The target was a DAGKc domain-containing protein.

Target sequence: MRGIVLACGNTQSPLITDGDGFEVRRVSERPGKAEVDPLLADLGDRRLVVVGTDGDLNAVALRLLRTERLTEVVVGYVPVSPKSQVAELWGLPTDLGRALDLARTGDADRVPLVRDDVGGVLVGLGSLGPVRGVGYCDDTVVLRGPASRLEVTPDPDGGAGLVVRVVQRRLLGRKTTTTTGRAFQLGCVPAHVESDGHAHPRPMSKWTWYRHTEDLRLVRGMR

Starting minibinder sequence: GLSKKQKELLIIYERMADVREFLKKIAPEKFKAYSHFFAHATNEELRKFLEKNYEKYKKEYEESQ

This is the structural model for those sequences.
Amino acid sequence: MRGIVLACGNTQSPLITDGDGFEVRRVSERPGKAEVDPLLADLGDRRLVVVGTDGDLNAVALRLLRTERLTEVVVGYVPVSPKSQVAELWGLPTDLGRALDLARTGDADRVPLVRDDVGGVLVGLGSLGPVRGVGYCDDTVVLRGPASRLEVTPDPDGGAGLVVRVVQRRLLGRKTTTTTGRAFQLGCVPAHVESDGHAHPRPMSKWTWYRHTEDLRLVRGMR
Amino acid sequence: GLSKKQKELLIIYERMADVREFLKKIAPEKFKAYSHFFAHATNEELRKFLEKNYEKYKKEYEESQ
């Protein structure tokens, strides 16, 4: 068997079926330890293809981190939404057939994995907004005052590991400032954090995203 | 409008930004040594740090300029 296709949540399609050396396993949305860890223990050298939302990929990546399997497991991603921020970030197809073909057969690259200080990860888009406070990318102040939006992603070019975008309203339009670094730290009037389409349950006055020491092995089909 | 608590938090964070800038200029080894504190301190720990240290570092920074 070449791999496992993990069909998350209520994903349904005739294209998601056993075949070509892949076995389909169905799990809940945002699958946890109980559903993912046994699959990882039995995975061997096989590839793992996640079919679902950015939040589903987030959940699987978290289990790879917690079980220390990031360096061993090649992960393909088949987004169910054409609006996937992970797909946009990494240039992945959003057509189901093309995404499945790529995820099953494509080459993997090492891409930065971002963590937070509350036990989670970030694989696509992290955001807050509106927000008021002080933010740092590494040692550089990137926010001092209000912003309509803050965005953090893994760095698509690798580099230091993450990208911070600060969007501020100006009299004559908006200003977007982009900074790269290894860590983003925020102190703010309590604000709501969203990671990969999932809201943190409480407003937070402090928040950190930082590059993890190991990369995610993500199928992108780059030469 | 901001609540009293929210205004107090903003003061803490803005003064911490000032102190980090002061230390980067006047005592870069101390800035580096405090990096774990800056990243992980609670709001109360930050407040106590500022009560003890803010005016001292501000004065030292201003004298160095």
């Amino acid at each position: 068997m070449r791999g496992i296709v993990l069909a998350c949540g209520n994903t349904q399609s005739p294209l998601i079926t056993d075949g070509d050396g892949f076995e389909v396993r169905r799990v809940s949305e945002r699958p946890g330890k109980a559903e993912v860890d046994p699959l990882l223990a039995d995975l061997g050298d096989r590839r793992l293809v996640v079919v679902g939302t950015d939040g589903d990929l987030n959940a699987v990546a978290l289990r790879l981190l917690r079980t220390e399997r990031l360096t061993e497991v090649v992960v393909g991603y088949v987004p169910v939404s054409p609006k996937s921020q992970v797909a946009e970030l990494w240039g992945l197809p959003t057509d189901l057939g093309r995404a499945l073909d790529l995820a099953r057969t494509g080459d993997a690259d090492r891409v930065p994995l971002v963590r937070d200080d509350v036990g989670g990860v970030l694989v696509g888009l992290g955001s807050l907004g509106p927000v008021r406070g002080v933010g740092y990318c590494d040692d550089t102040v990137v926010l001092r005052g209000p912003a309509s939006r803050l965005e953090v992603t893994p760095d698509p070019d690798g580099g230091a590991g993450l990208v911070v975008r600060v969007v501020q309203r100006r009299l004559l339009g908006r200003k977007t400032t982009t900074t790269t670094g290894r860590a983003f730290q925020l102190g703010c009037v309590p604000a709501h954090v969203e990671s990969d389409g999932h809201a943190h349950p409480r407003p937070m006055s402090k928040w950190t995203w930082y590059r993890h020491t190991e990369d995610l092995r993500l199928v992108r089909g780059m030469r | 409008g901001l609540s009293k608590k929210q205004k107090e938090l903003l003061i803490i964070y803005e003064r911490m930004a000032d102190v980090r800038e002061f230390l980067k200029k006047i005592a870069p080894e101390k800035f580096k040594a405090y990096s774990h504190f800056f990243a992980h301190a609670t709001n109360e720990e930050l407040r106590k740090f500022l009560e003890k240290n803010y005016e001292k570092y501000k004065k030292e920074y201003e004298e160095s300029q």

Nothing was measured in a lab: every structure and every effect on binding came from computational prediction.

Design 1 made the change K24->E in helix 1 of the binder. In silico, its affinity fell far below that of the starting design. K24 had hydrogen-bonded to the backbone of target D139, whereas glutamate put a negative charge beside that acidic loop residue. Binder R20 gained a salt bridge to D139, apparently too little to offset the repulsion and the lost bond.

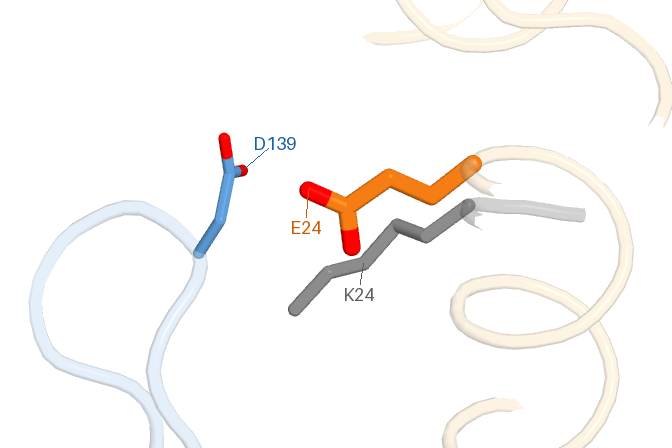
K24->E beside target D139, with the old side chain in gray, the new one in orange and the target in blue. Dashes in these pictures mark polar contacts in a single prediction; the discussion ignores those that don't recur across predictions.

Design 2, with A39->Q in helix 2, was expected to bind about as well as the starting design. Alanine had only grazed target D117 and Q185, while the longer glutamine rested against Q185. That contact brought no evident benefit, and the change was not kept.

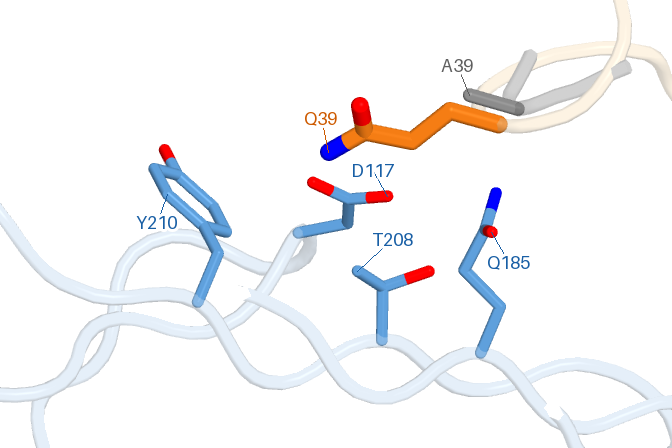
A39->Q with target D117, Q185, T208 and Y210.

Design 3 tried K24->I, which was predicted to hurt binding. Isoleucine, with no side-chain donor, made little contact with target D139, although binder R20 gained a hydrogen bond to the backbone of target D138. Both replacements of K24 had lost its hydrogen bond, and the smaller penalty here suggested that glutamate's charge had carried an extra cost.

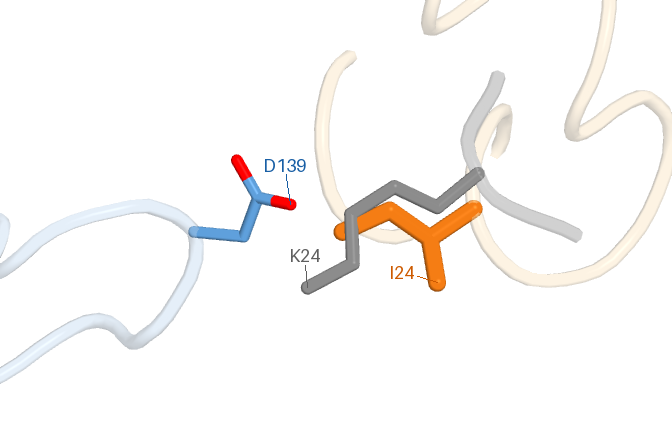
K24->I beside target D139.

In design 4, Q6->D in helix 1 was a computed gain for binding. Both side chains lay against target V189, so the contacts did not explain the advantage of the shorter, acidic one. This became the best design so far, and D6 was carried forward.

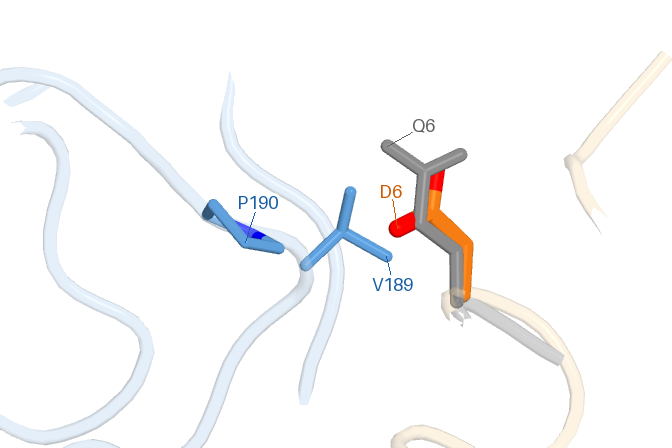
Q6->D near target V189 and P190.

Design 5 combined F31->Y in helix 2 with K48->E in helix 3. Its modelled affinity improved over the best design so far. Tyrosine preserved the ring's contact with target D139 and added a hydrogen bond to it, while position 48 had no lasting target contact as either residue. The new hydroxyl was a plausible cause, but the changes were not tested apart. Both were kept.

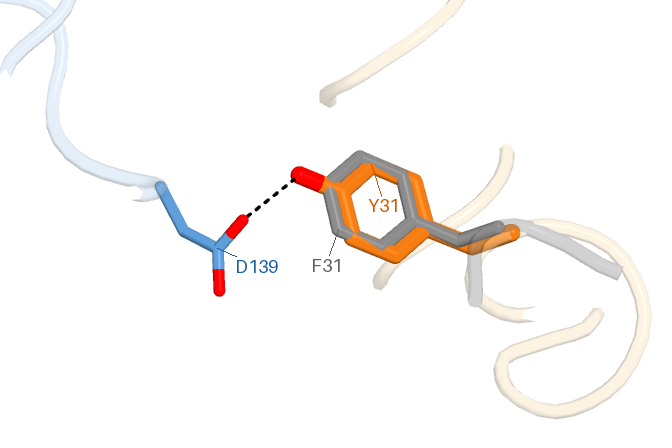
F31->Y beside target D139.

Design 6, carrying E14->D and R20->M in helix 1, was expected to bind far less avidly than the best design so far. E14 had made a backbone hydrogen bond with target R144, and R20 had leaned on target Y136. The variant could not be placed reliably on the target, leaving its contacts and the role of each change unknown.

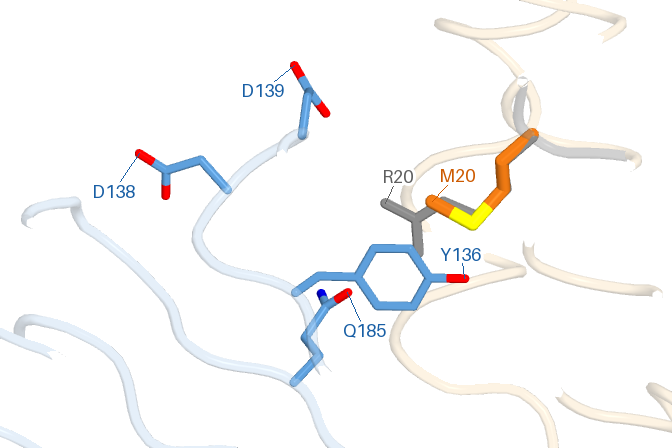
R20->M laid onto the earlier design's pose, with target Y136, D138, D139 and Q185.

Design 7 introduced L10->W in helix 1, a change predicted to hurt binding severely. Leucine had nestled against target R132 and V189, and with tryptophan no trustworthy binding arrangement emerged. The indole ring may have been too bulky for that spot.

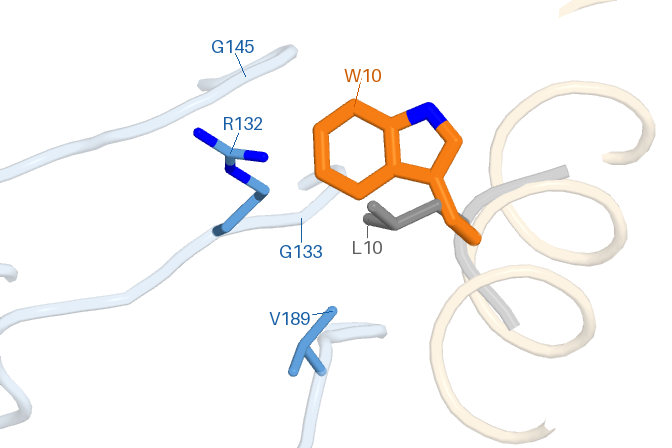
L10->W with target R132, G133, G145 and V189.

In design 8, L2->T in the N-terminal loop together with E14->V was a large predicted loss for binding. Threonine kept only a trace of leucine's contact with target R132. Valine lost the backbone hydrogen bond with target R144 and merely brushed that residue and target V134. Either weakened contact could have mattered, as could valine's modest tendency to form helices.

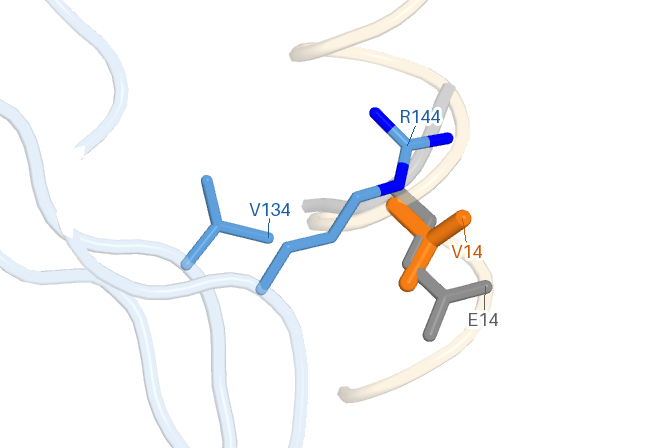
E14->V near target V134 and R144.

Design 9 made the change D18->Y in helix 1. In silico, its affinity declined relative to the best design so far. Aspartate's salt bridge with target R144 gave way to a glancing contact, and binder E14 lost its backbone hydrogen bond with the same arginine. A neutral ring seemed a poor substitute for an acid beside this positive charge.

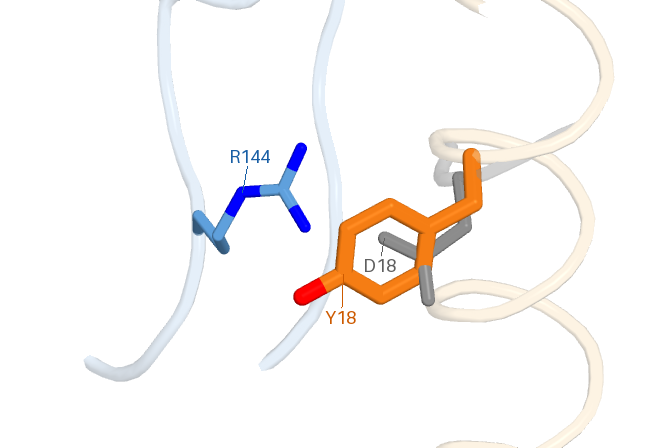
D18->Y beside target R144.

Design 10, with Y13->W in helix 1, was expected to bind much less avidly than the best design so far. Tyrosine had lain across target V134, G187 and C188 and hydrogen-bonded to the backbone of target S205. Tryptophan lost that bond and sat against target V134, Y136, L186, G187 and K206.

Other contacts shifted too. Binder L9, E14 and R20 gained contacts with target S205, V134 and D138, respectively, while the backbone hydrogen bonds of binder E14 with target R144 and binder A41 with target K206 disappeared. The larger ring appeared to disturb the fit well beyond its own position.

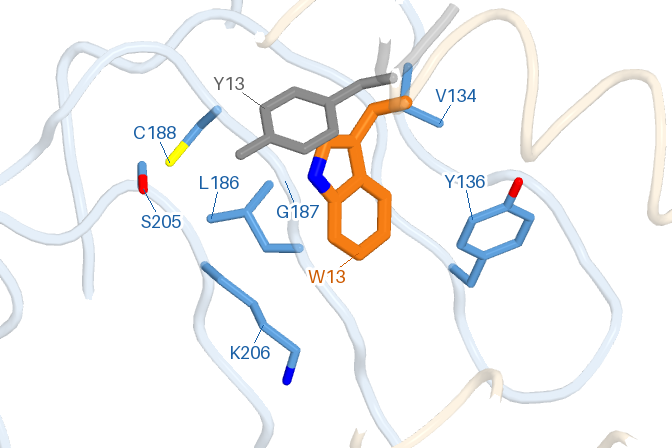
Y13->W among target V134, Y136, L186, G187, C188, S205 and K206.

Design 11 paired L2->E with M16->F in helix 1, and the pair was predicted to hurt binding. E2 replaced leucine's packing against target R132 with a salt bridge, while position 16 stayed at the fringe of target Y136. The new charge pair did not ensure an improvement, though the loss could not be assigned to either change.

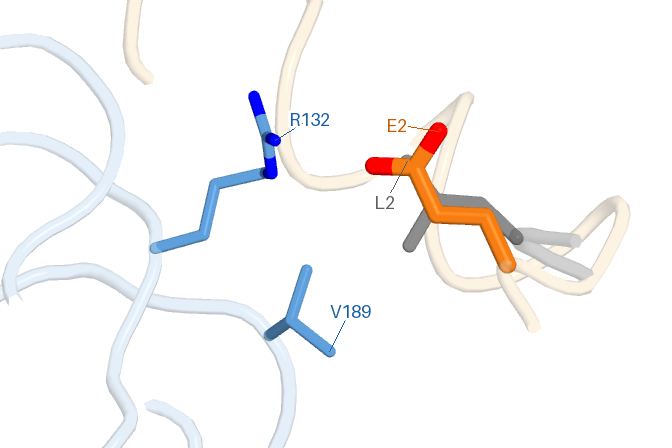
L2->E near target R132 and V189.

In design 12, L10->R with D18->L was a large computed loss for binding. L10 had contacted target R132 and V189, and D18 had paired with target R144, but the variant's position on the target was too uncertain to read new contacts. Placing a positive charge near R132 and removing the acid near R144 were both plausible causes.

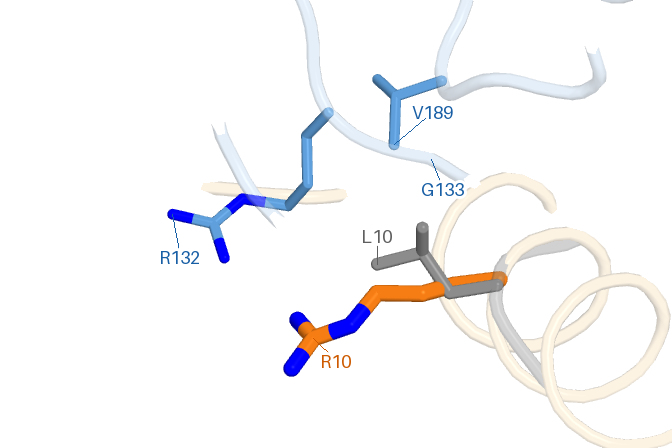
L10->R laid onto the earlier design's pose, with target R132, G133 and V189.

Design 13 tried D18->E. Its modelled affinity was on par with the best design so far. Glutamate made only faint contact with target R144 in place of the salt bridge, and binder E14 lost its backbone hydrogen bond there. Tyrosine had lost the same contacts and fared worse, so a nearby negative charge may have mattered more than the exact pairing. D18 stayed.

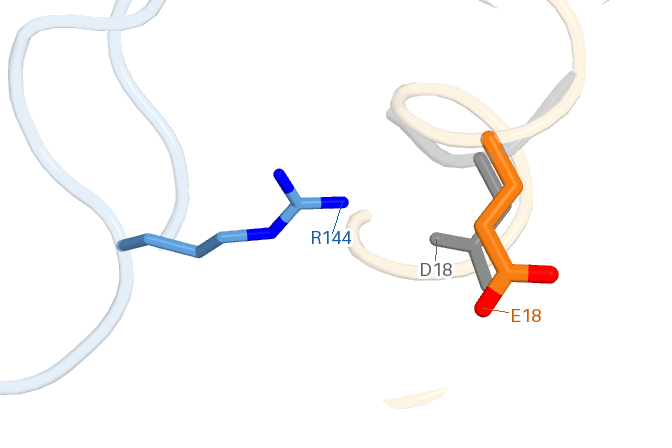
D18->E beside target R144.

Design 14, with L46->E in helix 3, was expected to bind more avidly than the best design so far. Leucine had scarcely reached target K206, whereas glutamate formed a salt bridge with it. Giving this strand lysine an oppositely charged partner probably accounted for the gain, and E46 was carried forward.

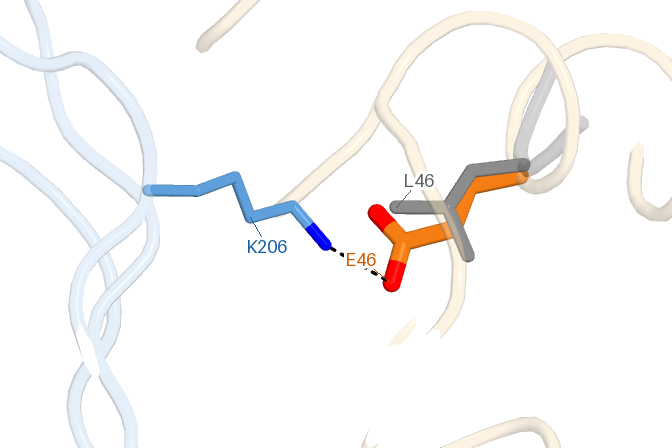
L46->E beside target K206.

Design 15 combined D6->E and Y13->T, which together were predicted to hurt binding. Position 6 remained against target V189. Threonine still met target V134 and G187, but lost tyrosine's contacts with target C188 and K206 and its hydrogen bond to the S205 backbone. Binder L9, A17 and A39 gained contacts with target P190, V134 and T208, respectively, while binder L2 left target R132. Threonine's shorter reach offered a likely explanation, although neither change was isolated.

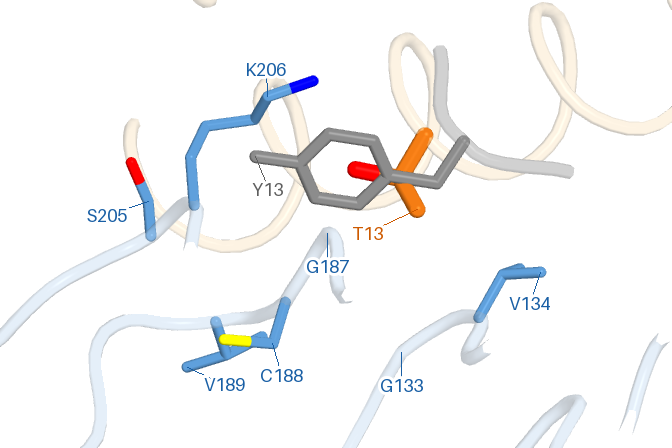
Y13->T among target G133, V134, G187, C188, V189, S205 and K206.

In design 16, F38->L in helix 2 was a large predicted loss for binding. F38 had made a backbone hydrogen bond with target Q185, but leucine held no persistent target contact, and binder L2 also came away from target R132. Since the phenyl ring could not form that bond itself, it may have served to hold this part of the binder in position.

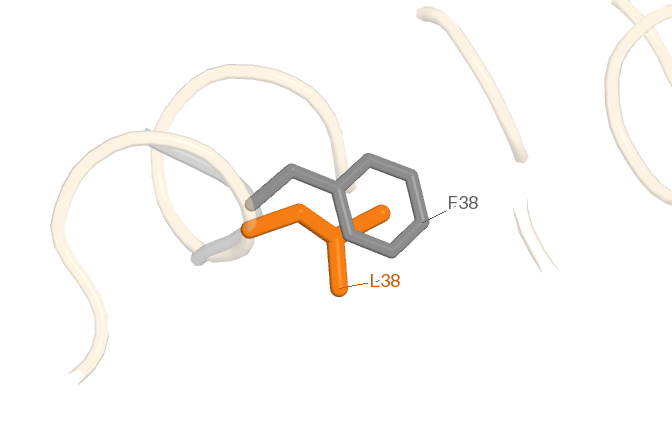
F38->L, with no target residue close enough to be drawn.

Design 17 made the change R20->M alone. In silico, its affinity dropped below that of the best design so far. Methionine rested on target Y136 as arginine had, so packing did not explain the decline. Arginine's charge may have suited the nearby target acids D138 and D139. The steeper fall in design 6 hinted at an added cost from E14->D, though that design also lacked E46.

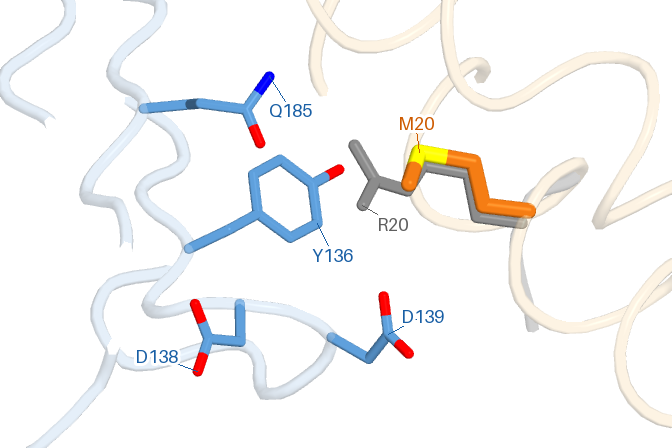
R20->M with target Y136, D138, D139 and Q185.

Design 18, carrying D6->Q and D18->E, was expected to bind less avidly than the best design so far. Q6 still lay against target V189, and E18 again failed to keep the salt bridge with target R144. New hydrogen bonds from binder Y13, A39 and H40 to target C188, T208 and D117, respectively, did not compensate. Because D18->E alone had been about neutral and Q6->D favorable, the return to glutamine was the likelier cause.

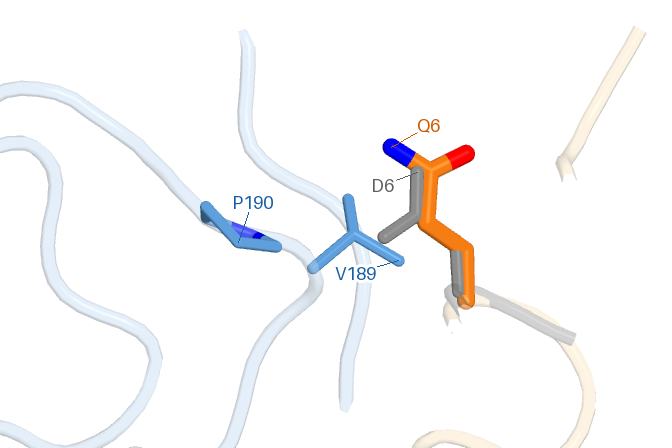
D6->Q near target V189 and P190.

Design 14 was the best overall. It carried Q6->D, F31->Y, K48->E and L46->E, had a confidently modelled interface, and was predicted to bind far better than the starting design.

Final sequence: GLSKKDKELLIIYERMADVREFLKKIAPEKYKAYSHFFAHATNEEEREFLEKNYEKYKKEYEESQ

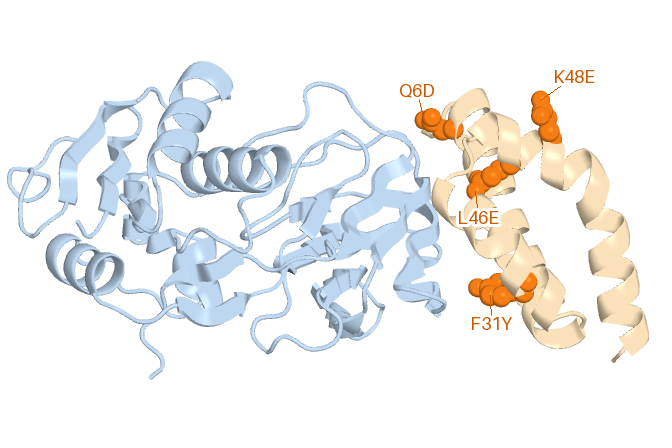
The whole final complex, with the target in pale blue, the binder in pale orange and the side chains that differ from the start as orange spheres.

For this target, the predictions favored a helix with closely fitted side chains: leucine at binder position 10 against target R132 and V189, and tyrosine at 13 spanning target V134, G187, C188 and K206 while bonding to the S205 backbone. They also favored phenylalanine at 38, with its backbone bond to target Q185, and aspartate over glutamine at 6, for reasons the contacts left open. Leucine at 2 and glutamate at 14 remained in the interface, but their replacements were tested only in pairs.

Around these contacts, the predictions favored complementary charges: binder K24 and R20 toward the target's acidic D138 and D139 loop, an acid at binder position 18 near target R144, and binder E46 opposite target K206. Binder Y31 supplied a hydrogen bond to target D139, though its predicted benefit was seen only alongside E48. The changes to avoid were tryptophan at 10 or 13, leucine at 38, tyrosine at 18, and loss of the positive charge at 20 or 24, especially an acid at 24 facing target D139.